The target is a tail assembly chaperone.

Target sequence: MAIAINLDDLRKKHPVAKTEFVLDGITFKVPAKLPMFVALKMGDEDALQDGLREWLGADQYELFSASDISTDEFQALFEALYGAGAGESVPSVS

Starting binder sequence: SEEERDRLEILLLRFLRAFIRFIESLMEKAESEVEYEIYREIYRRASSNYERRLRRFRRRKAA

Here is the predicted structure of the unmutated complex.
């Protein structure tokens, strides 16, 4: 997938730390903090799929989309990755 | 296929609903008015989006 913004400029100014989670035995890598561009796309009806795809990246999106993750599991994942205790807790949900 | 479209929509609704719950928790823990207002606006927009997508999905399935 081609992204319309210039990622080289963004990478030079704001390098993004990564974190991991495991789902169905597969290790996924995502930004350690929830990116603002993902948050903004959640309010845009036509951009929601793009938000998920950008959060995960194209390869991981395909693997993730094949899972049958529930809403409760997805909520627990967000809380573990980005919630109040995330910086001091193990970020894995298993 | 229609089944693949339905699976994708369900995944996106789960994603969006989980995100909304997470933002709500950030609003509760906000340490400043500026931080709270940012999360509140994100929450408002995401919630409106969820309602619109859910209504559209239900209409498609009810036809």
């Amino acid at each position: 997938m081609a992204i319309a913004i210039n990622l080289d400029d963004l990478r030079k100014k704001h390098p993004v730390a990564k974190t991991e989670f495991v789902l169905d035995g597969i290790t996924f890598k995502v930004p350690a903090k929830l990116p603002m561009f993902v948050a903004l796309k959640m309010g845009d009806e036509d951009a929601l799929q793009d938000g998920l795809r950008e959060w995960l990246g194209a390869d991981q999106y395909e693997l993730f989309s094949a899972s049958d993750i529930s809403t409760d599991e997805f909520q627990a994942l967000f809380e573990a990755l980005y919630g109040a205790g995330a910086g001091e807790s193990v970020p894995s949900v298993s | 296929s229609e089944e693949e479209r339905d699976r994708l929509e369900i995944l996106l609704l789960r994603f969006l609903r989980a995100f909304i719950r997470f933002i709500e928790s950030l609003m509760e823990k906000a340490e400043s008015e500026v931080e709270y207002e940012i999360y509140r606006e994100i929450y408002r927009r995401a919630s409106s989006n969820y309602e619109r997508r859910l209504r559209r999905f239900r209409r498609r399935k009810a036809a």

Every structure and every shift in binding described here came from computation, and none was measured.

The first variant combined Phe19Ile and Asn49Trp in the binder and was predicted to bind far worse, so the starting design was kept. Phe19, on the binder's first helix, had rested against the target's Leu34, Ala39 and Met42. Asn49, on the second helix, had hydrogen-bonded to the backbone of target Met42. The variant could not be placed reliably on the target. Lost aromatic surface, a bulky ring at a polar site, or both may have been responsible.

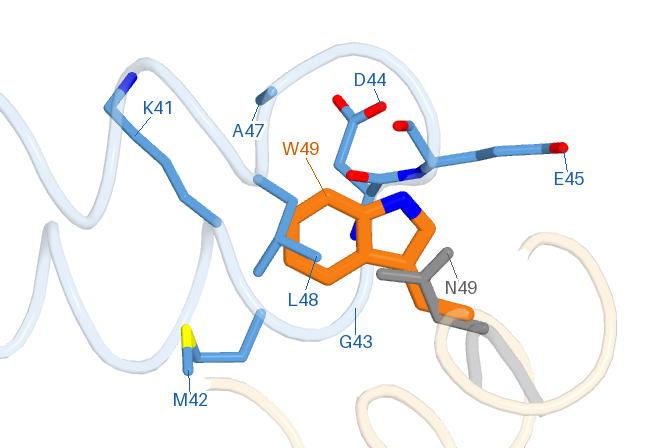
Asn49Trp laid onto the earlier design's pose near target Met42, Gly43 and Glu45, with the old side chain in gray, the new one in orange and target residues in blue. Throughout, dashed lines are the polar contacts of just the one model drawn; the text follows the consensus of the predictions, so the two can differ.

Leu8Asn left predicted affinity about the same and was not carried forward. Near the start of the first helix, leucine had leaned on the target's Gln49, whereas asparagine formed hydrogen bonds to Gln49 and Tyr61. Polar groups must shed water to pair up, which may be why the new bonds brought no net gain.

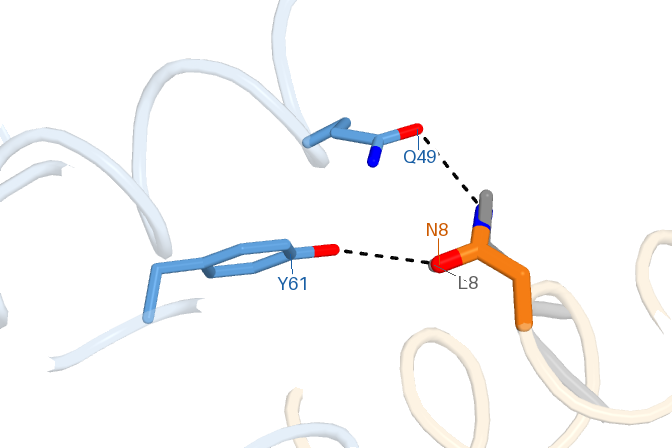
Leu8Asn with target Gln49 and Tyr61.

Phe15Arg with Ile42Val was predicted to be highly damaging and was dropped. Binder Phe15 had sat in a hydrophobic patch that included the target's Met42, Leu48, Leu52, Phe74 and Phe78, while binder Ile42 only grazed target Ala39. No dependable complex emerged. Burying a charge among greasy side chains is costly, making arginine the likelier cause, although it was not tested alone.

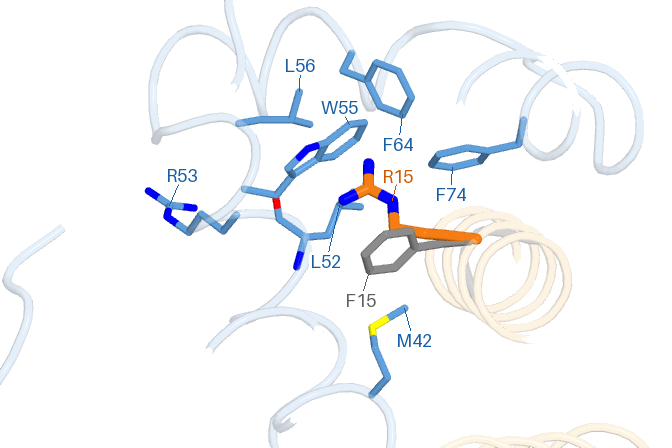
Phe15Arg laid onto the earlier design's pose near target Met42, Leu52 and Phe74.

With Leu16Met, predicted affinity decreased, and leucine stayed. Both side chains reached from the first helix to the target's Met42 and Leu48, so the contacts did not explain the difference. Methionine is more flexible and may have given up more freedom to occupy the same place.

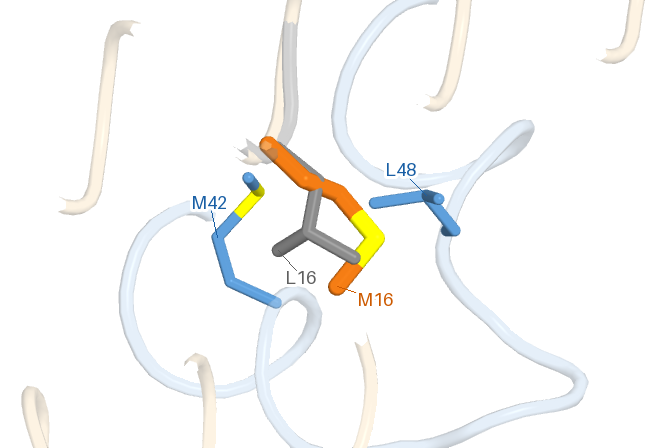
Leu16Met with target Met42 and Leu48.

Leu11Phe was predicted to be helpful, and this variant became the best design so far. Leucine had touched the target's Leu52, Phe64 and Ser65. Phenylalanine gave up Leu52, kept the other partners and reached Ile69 and Phe74. The larger ring probably filled this partly aromatic region more completely. Elsewhere, binder Ile38 and Tyr39 came into contact with target Met36.

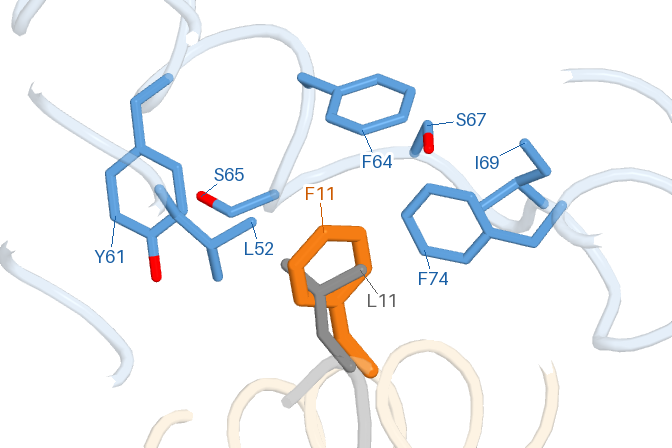
Leu11Phe with target Leu52, Phe64, Ser65, Ile69 and Phe74.

Pairing Phe15Leu with Arg17Leu increased predicted affinity, and both changes joined Phe11 in the best design so far. Leu15 held on to the target's Met42, Leu52 and Phe74 but no longer reached Leu48 or Phe78. Binder Ala18 and Phe19 gained contact with Phe78, while Leu17 lay against target Thr71 as arginine had. A smaller hydrophobic residue at 15 may have let its neighbors settle, or leucine may have suited the threonine's methyl group. Neither change could be credited separately.

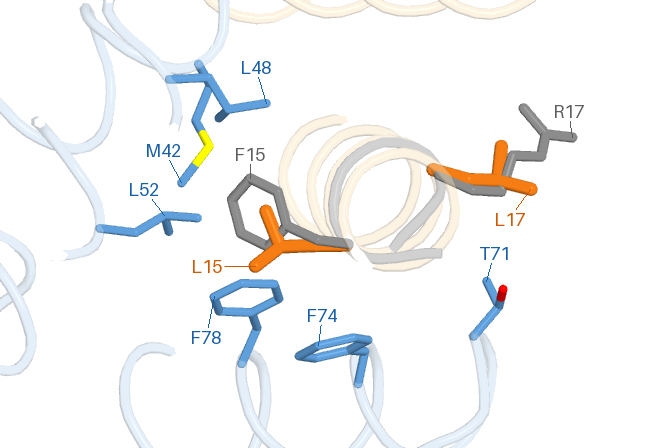
Phe15Leu and Arg17Leu with target Met42, Leu52, Thr71, Phe74 and Phe78.

Phe22Ser was predicted to be very harmful and was discarded. Farther along the first helix, the phenylalanine ring had covered the target's Phe78, Glu79, Tyr82 and Gly83. With serine, the binder had no credible placement. A small polar side chain could hardly replace that broad surface, which suggested that the ring served as an anchor.

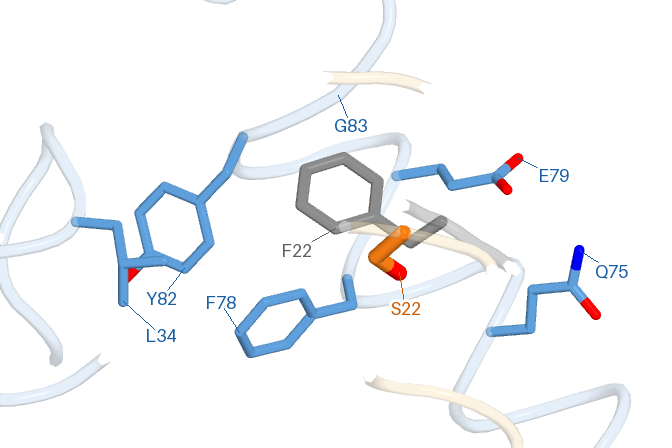
Phe22Ser with target Phe78, Glu79, Tyr82 and Gly83.

The Ala46Gly variant was predicted to bind worse, so alanine remained. Its methyl group, on the second helix, had nestled against the target's Met42, whereas glycine only brushed Met42 and Gly43. Removing the methyl probably cost a small, well-fitted contact, and glycine also tends to destabilize helices.

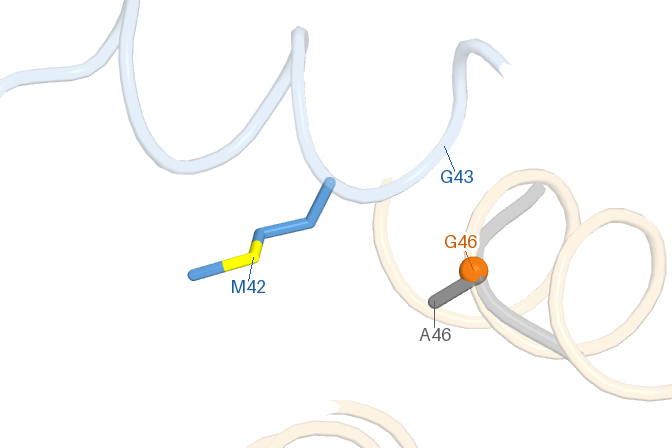
Ala46Gly with target Met42 and Gly43.

Leu16His together with Arg45Lys lowered predicted affinity, and neither was kept. Histidine stayed beside the target's Leu48 and hydrogen-bonded to the backbone of Gly43, but lost Met42. On the second helix, Lys45 lacked the hydrogen bond that arginine had made to the backbone of target Leu40. Binder Arg14 also lost its salt bridge to target Asp68. Weaker hydrophobic contact at 16 was one plausible cause among several.

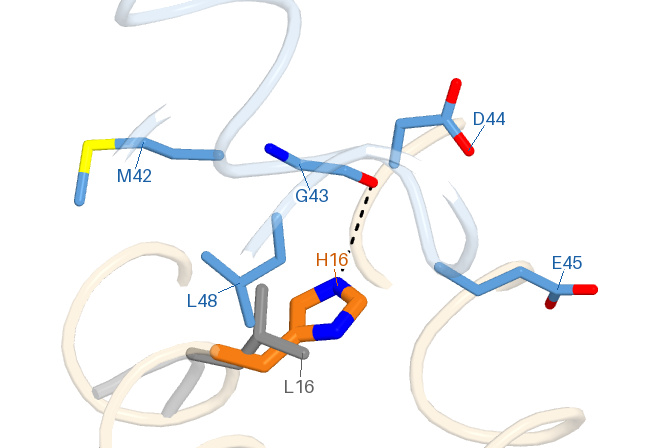
Leu16His with target Met42, Gly43 and Leu48.

Leu12Gly was predicted to be severely damaging, and the best design so far was unchanged. Leucine had lain against Leu48 and Gln49 on a target helix, and without it the modelled complex became unreliable. Glycine probably both stripped away hydrophobic contact and loosened the binder's first helix.

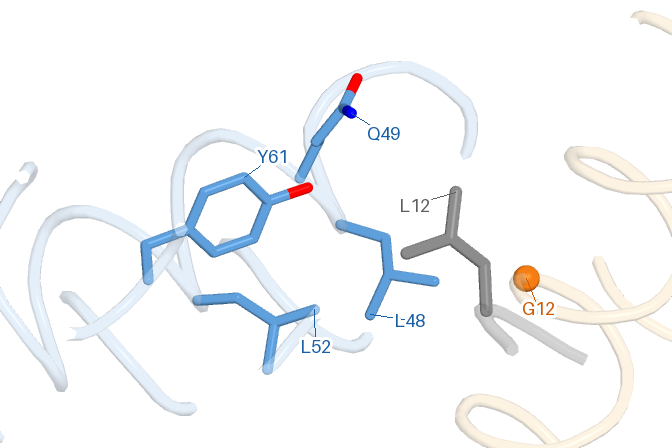
Leu12Gly with target Leu48, Gln49 and Leu52.

For Arg14Ser with Phe22Tyr, predicted affinity fell sharply, and the pair was set aside. Ser14 traded the salt bridge with the target's Asp68 for a hydrogen bond to Thr71. Tyr22 kept target Phe78 and Tyr82 and reached Leu34, but lost Glu79 and Gly83. Binder Leu16 and Ala46 also lost contact with target Met42. The missing charge, the added hydroxyl or both may have shifted the binder's seating.

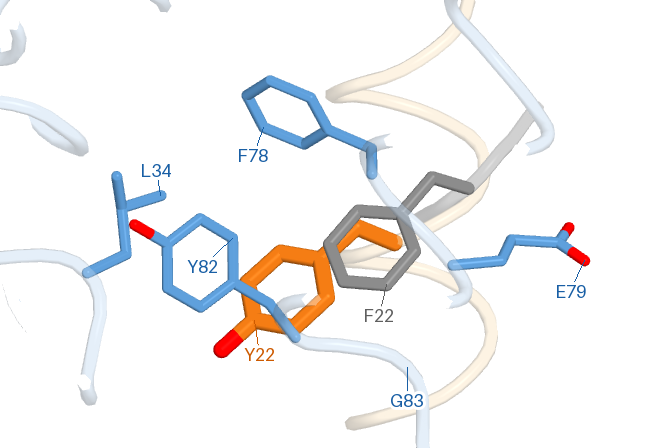
Phe22Tyr with target Leu34, Phe78, Glu79 and Tyr82.

The variant carrying Phe19Gln and Phe22His was predicted to bind much worse and went no further. Phe19 had contacted the target's Ala39, Met42 and Phe78, and Phe22 had covered the stretch from Phe78 to Gly83. No trustworthy arrangement was found for the variant. Making both positions more polar probably undermined a shared hydrophobic surface, though their individual roles could not be separated.

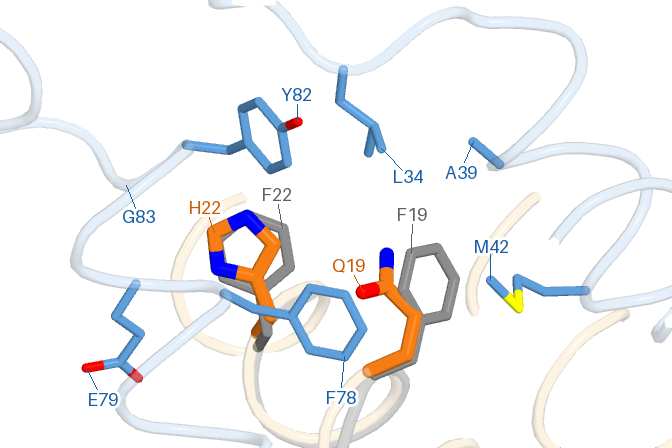
Phe19Gln and Phe22His laid onto the earlier design's pose near target Ala39, Met42, Phe78 and Tyr82.

Ser25Arg was predicted to be harmless but offered no clear gain, so serine stayed. Serine had scarcely reached the target's Glu79, while arginine formed a salt bridge with it. At the edge of an interface, water competes for both charges, and such a pair may add little.

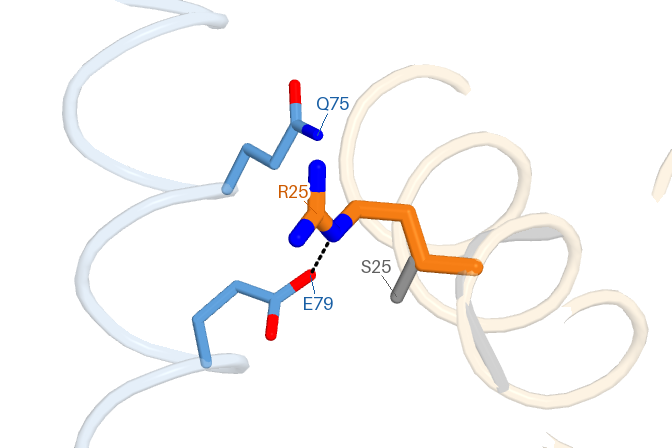
Ser25Arg with target Gln75 and Glu79.

Ala18Val brought a large decrease in predicted affinity and was rejected. Alanine had fitted against Thr71, Phe74, Gln75 and Phe78, all along one target helix. The valine variant could not be positioned with any certainty. Its branched side chain was probably too bulky for a spot where the two helices came close.

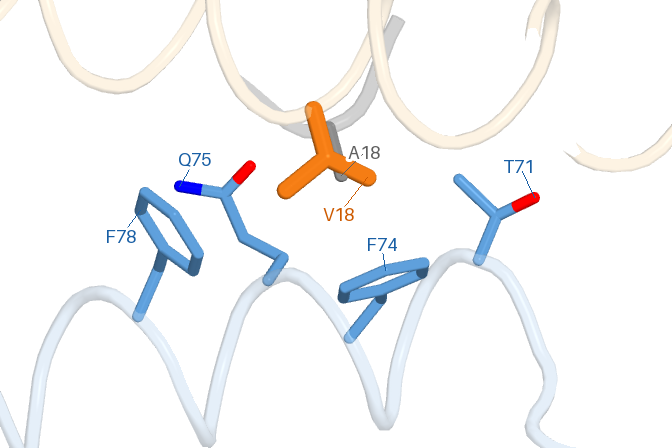
Ala18Val with target Thr71, Phe74, Gln75 and Phe78.

Arg52Asn was predicted to be tolerated, with about the same affinity, and was not adopted. On the binder's second helix, a salt bridge to Glu45 in a target loop gave way to a hydrogen bond with the same residue. A neutral polar partner seemed sufficient, perhaps because binder Arg56 also lay near that glutamate.

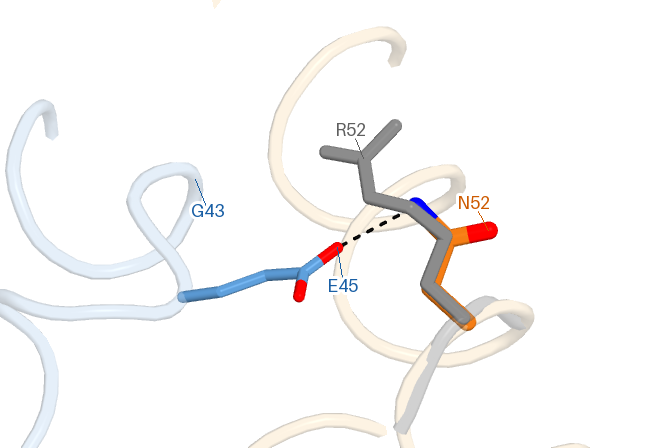
Arg52Asn with target Gly43 and Glu45.

Ala18Gly was predicted to be advantageous and was added to the best design so far. Glycine made only faint contact with the target's Thr71, Phe74 and Gln75. However, the backbone of binder Arg14 gained a hydrogen bond to Thr71, and binder Arg21 also reached that residue. The gain came even though Arg14 lost its salt bridge to target Asp68, and Phe11 lost target Ile69 and Phe74. Together with the valine result, this suggested that less bulk at 18 let the helices sit closer.

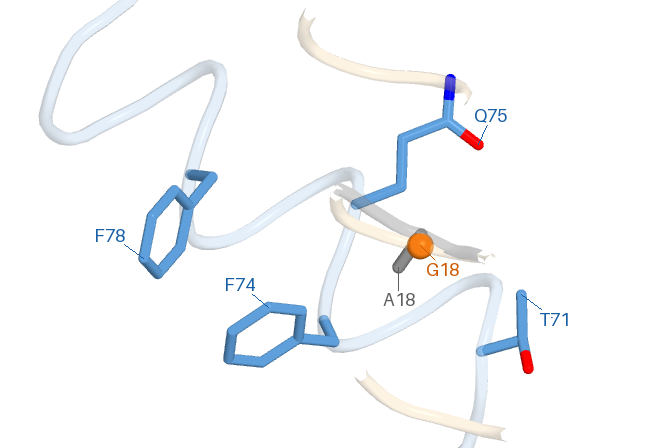
Ala18Gly with target Thr71, Phe74, Gln75 and Phe78.

Combining Leu12Phe and Phe22Trp made little difference to predicted affinity, and neither was carried forward. Phe12 retained the target's Leu48 and Gln49 and added Leu52. Trp22 retained target Phe78, Glu79 and Tyr82, reached Leu34 and hydrogen-bonded to Glu79. Binder Arg14 regained its salt bridge but lost the backbone bond to target Thr71. The larger rings seemed to fit, although a benefit from one could have masked a cost from the other.

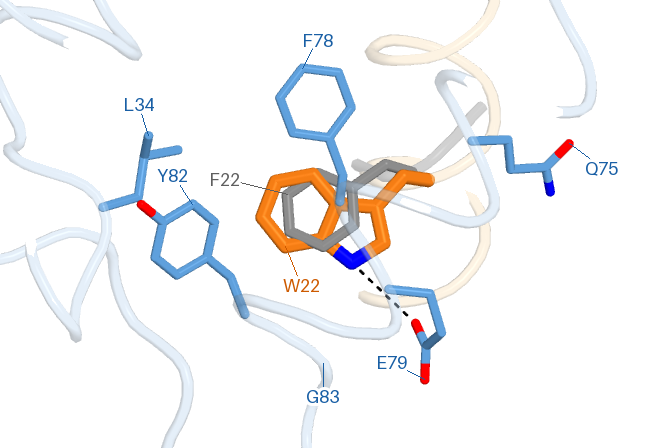
Phe22Trp with target Leu34, Phe78, Glu79 and Tyr82.

Leu16Met, now in the design containing Gly18, was again predicted to be harmful and was left out. This time methionine kept the target's Leu48 but lost Met42, and the hydrogen bond from binder Asn49 moved from the backbone of target Met42 to that of Gly43. The same outcome in two backgrounds suggested that leucine's compact, branched shape suited this site.

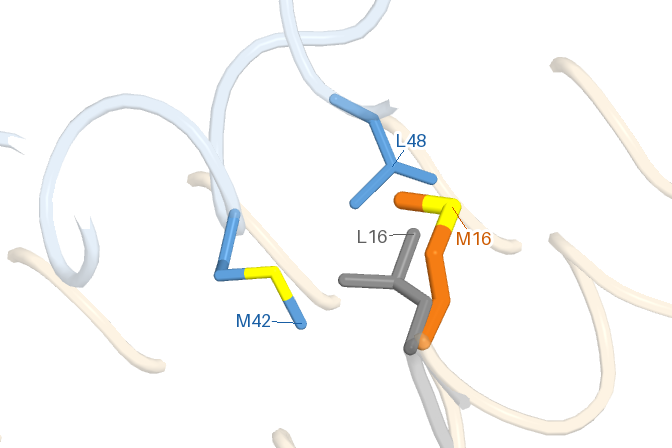
Leu16Met with target Met42 and Leu48.

Ala46Ile reduced predicted affinity, and alanine was retained. Isoleucine pressed against the target's Met42 and Gly43, which alanine only skimmed in this design, while binder Arg14 lost contact with target Ser70. More contact at 46 was therefore no benefit in the model. Since glycine had also fared worse, the space seemed best matched to a single methyl group.

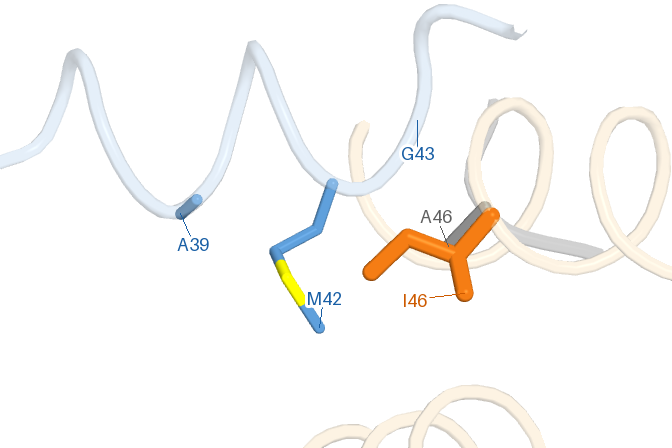
Ala46Ile with target Ala39, Met42 and Gly43.

The best design overall carried Leu11Phe, Phe15Leu, Arg17Leu and Ala18Gly. It was predicted to bind far better than the starting design, and its interface was modelled with confidence.

Final binder sequence: SEEERDRLEIFLLRLLLGFIRFIESLMEKAESEVEYEIYREIYRRASSNYERRLRRFRRRKAA

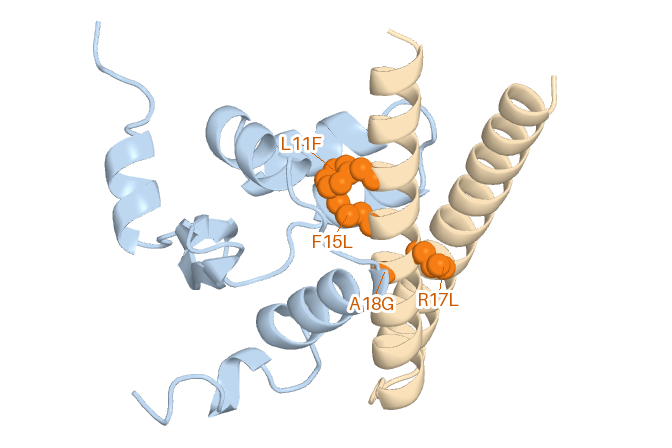
The final complex, with the target in pale blue, the binder in pale orange and side chains that differ from the start as orange spheres.

Against this target, the predictions favored a hydrophobic face on the binder's first helix, with each side chain sized to its site. Position 11 favored phenylalanine near the target's Tyr61, Phe64 and Ser65. Leucines at 12, 15 and 16 covered target Met42, Leu48, Leu52 and Phe74, and the gain from Leu15 was seen only together with Leu17, beside target Thr71. Phenylalanines at 19 and 22 flanked target Phe78, although the evidence for 19 came only from paired changes. Larger aromatic rings at 12 and 22 were tolerated together.

Where the chains came close, the predictions favored small residues: glycine at 18 and alanine at 46. Around the hydrophobic center, binder Arg14 and Arg21 met the target region from Ile69 to Gln75, while Asn49, Arg52, Arg53 and Arg56 supplied polar contacts to target Glu45 and the nearby backbone. New or exchanged polar bonds at binder positions 8, 25 and 52 made little predicted difference.

The predictions argued against glycine at 12, methionine at 16, valine at 18, serine at 22, and either glycine or isoleucine at 46. Less directly, they also disfavored charged or polar side chains at 15, 16 and 19, where the target offered a largely hydrophobic surface.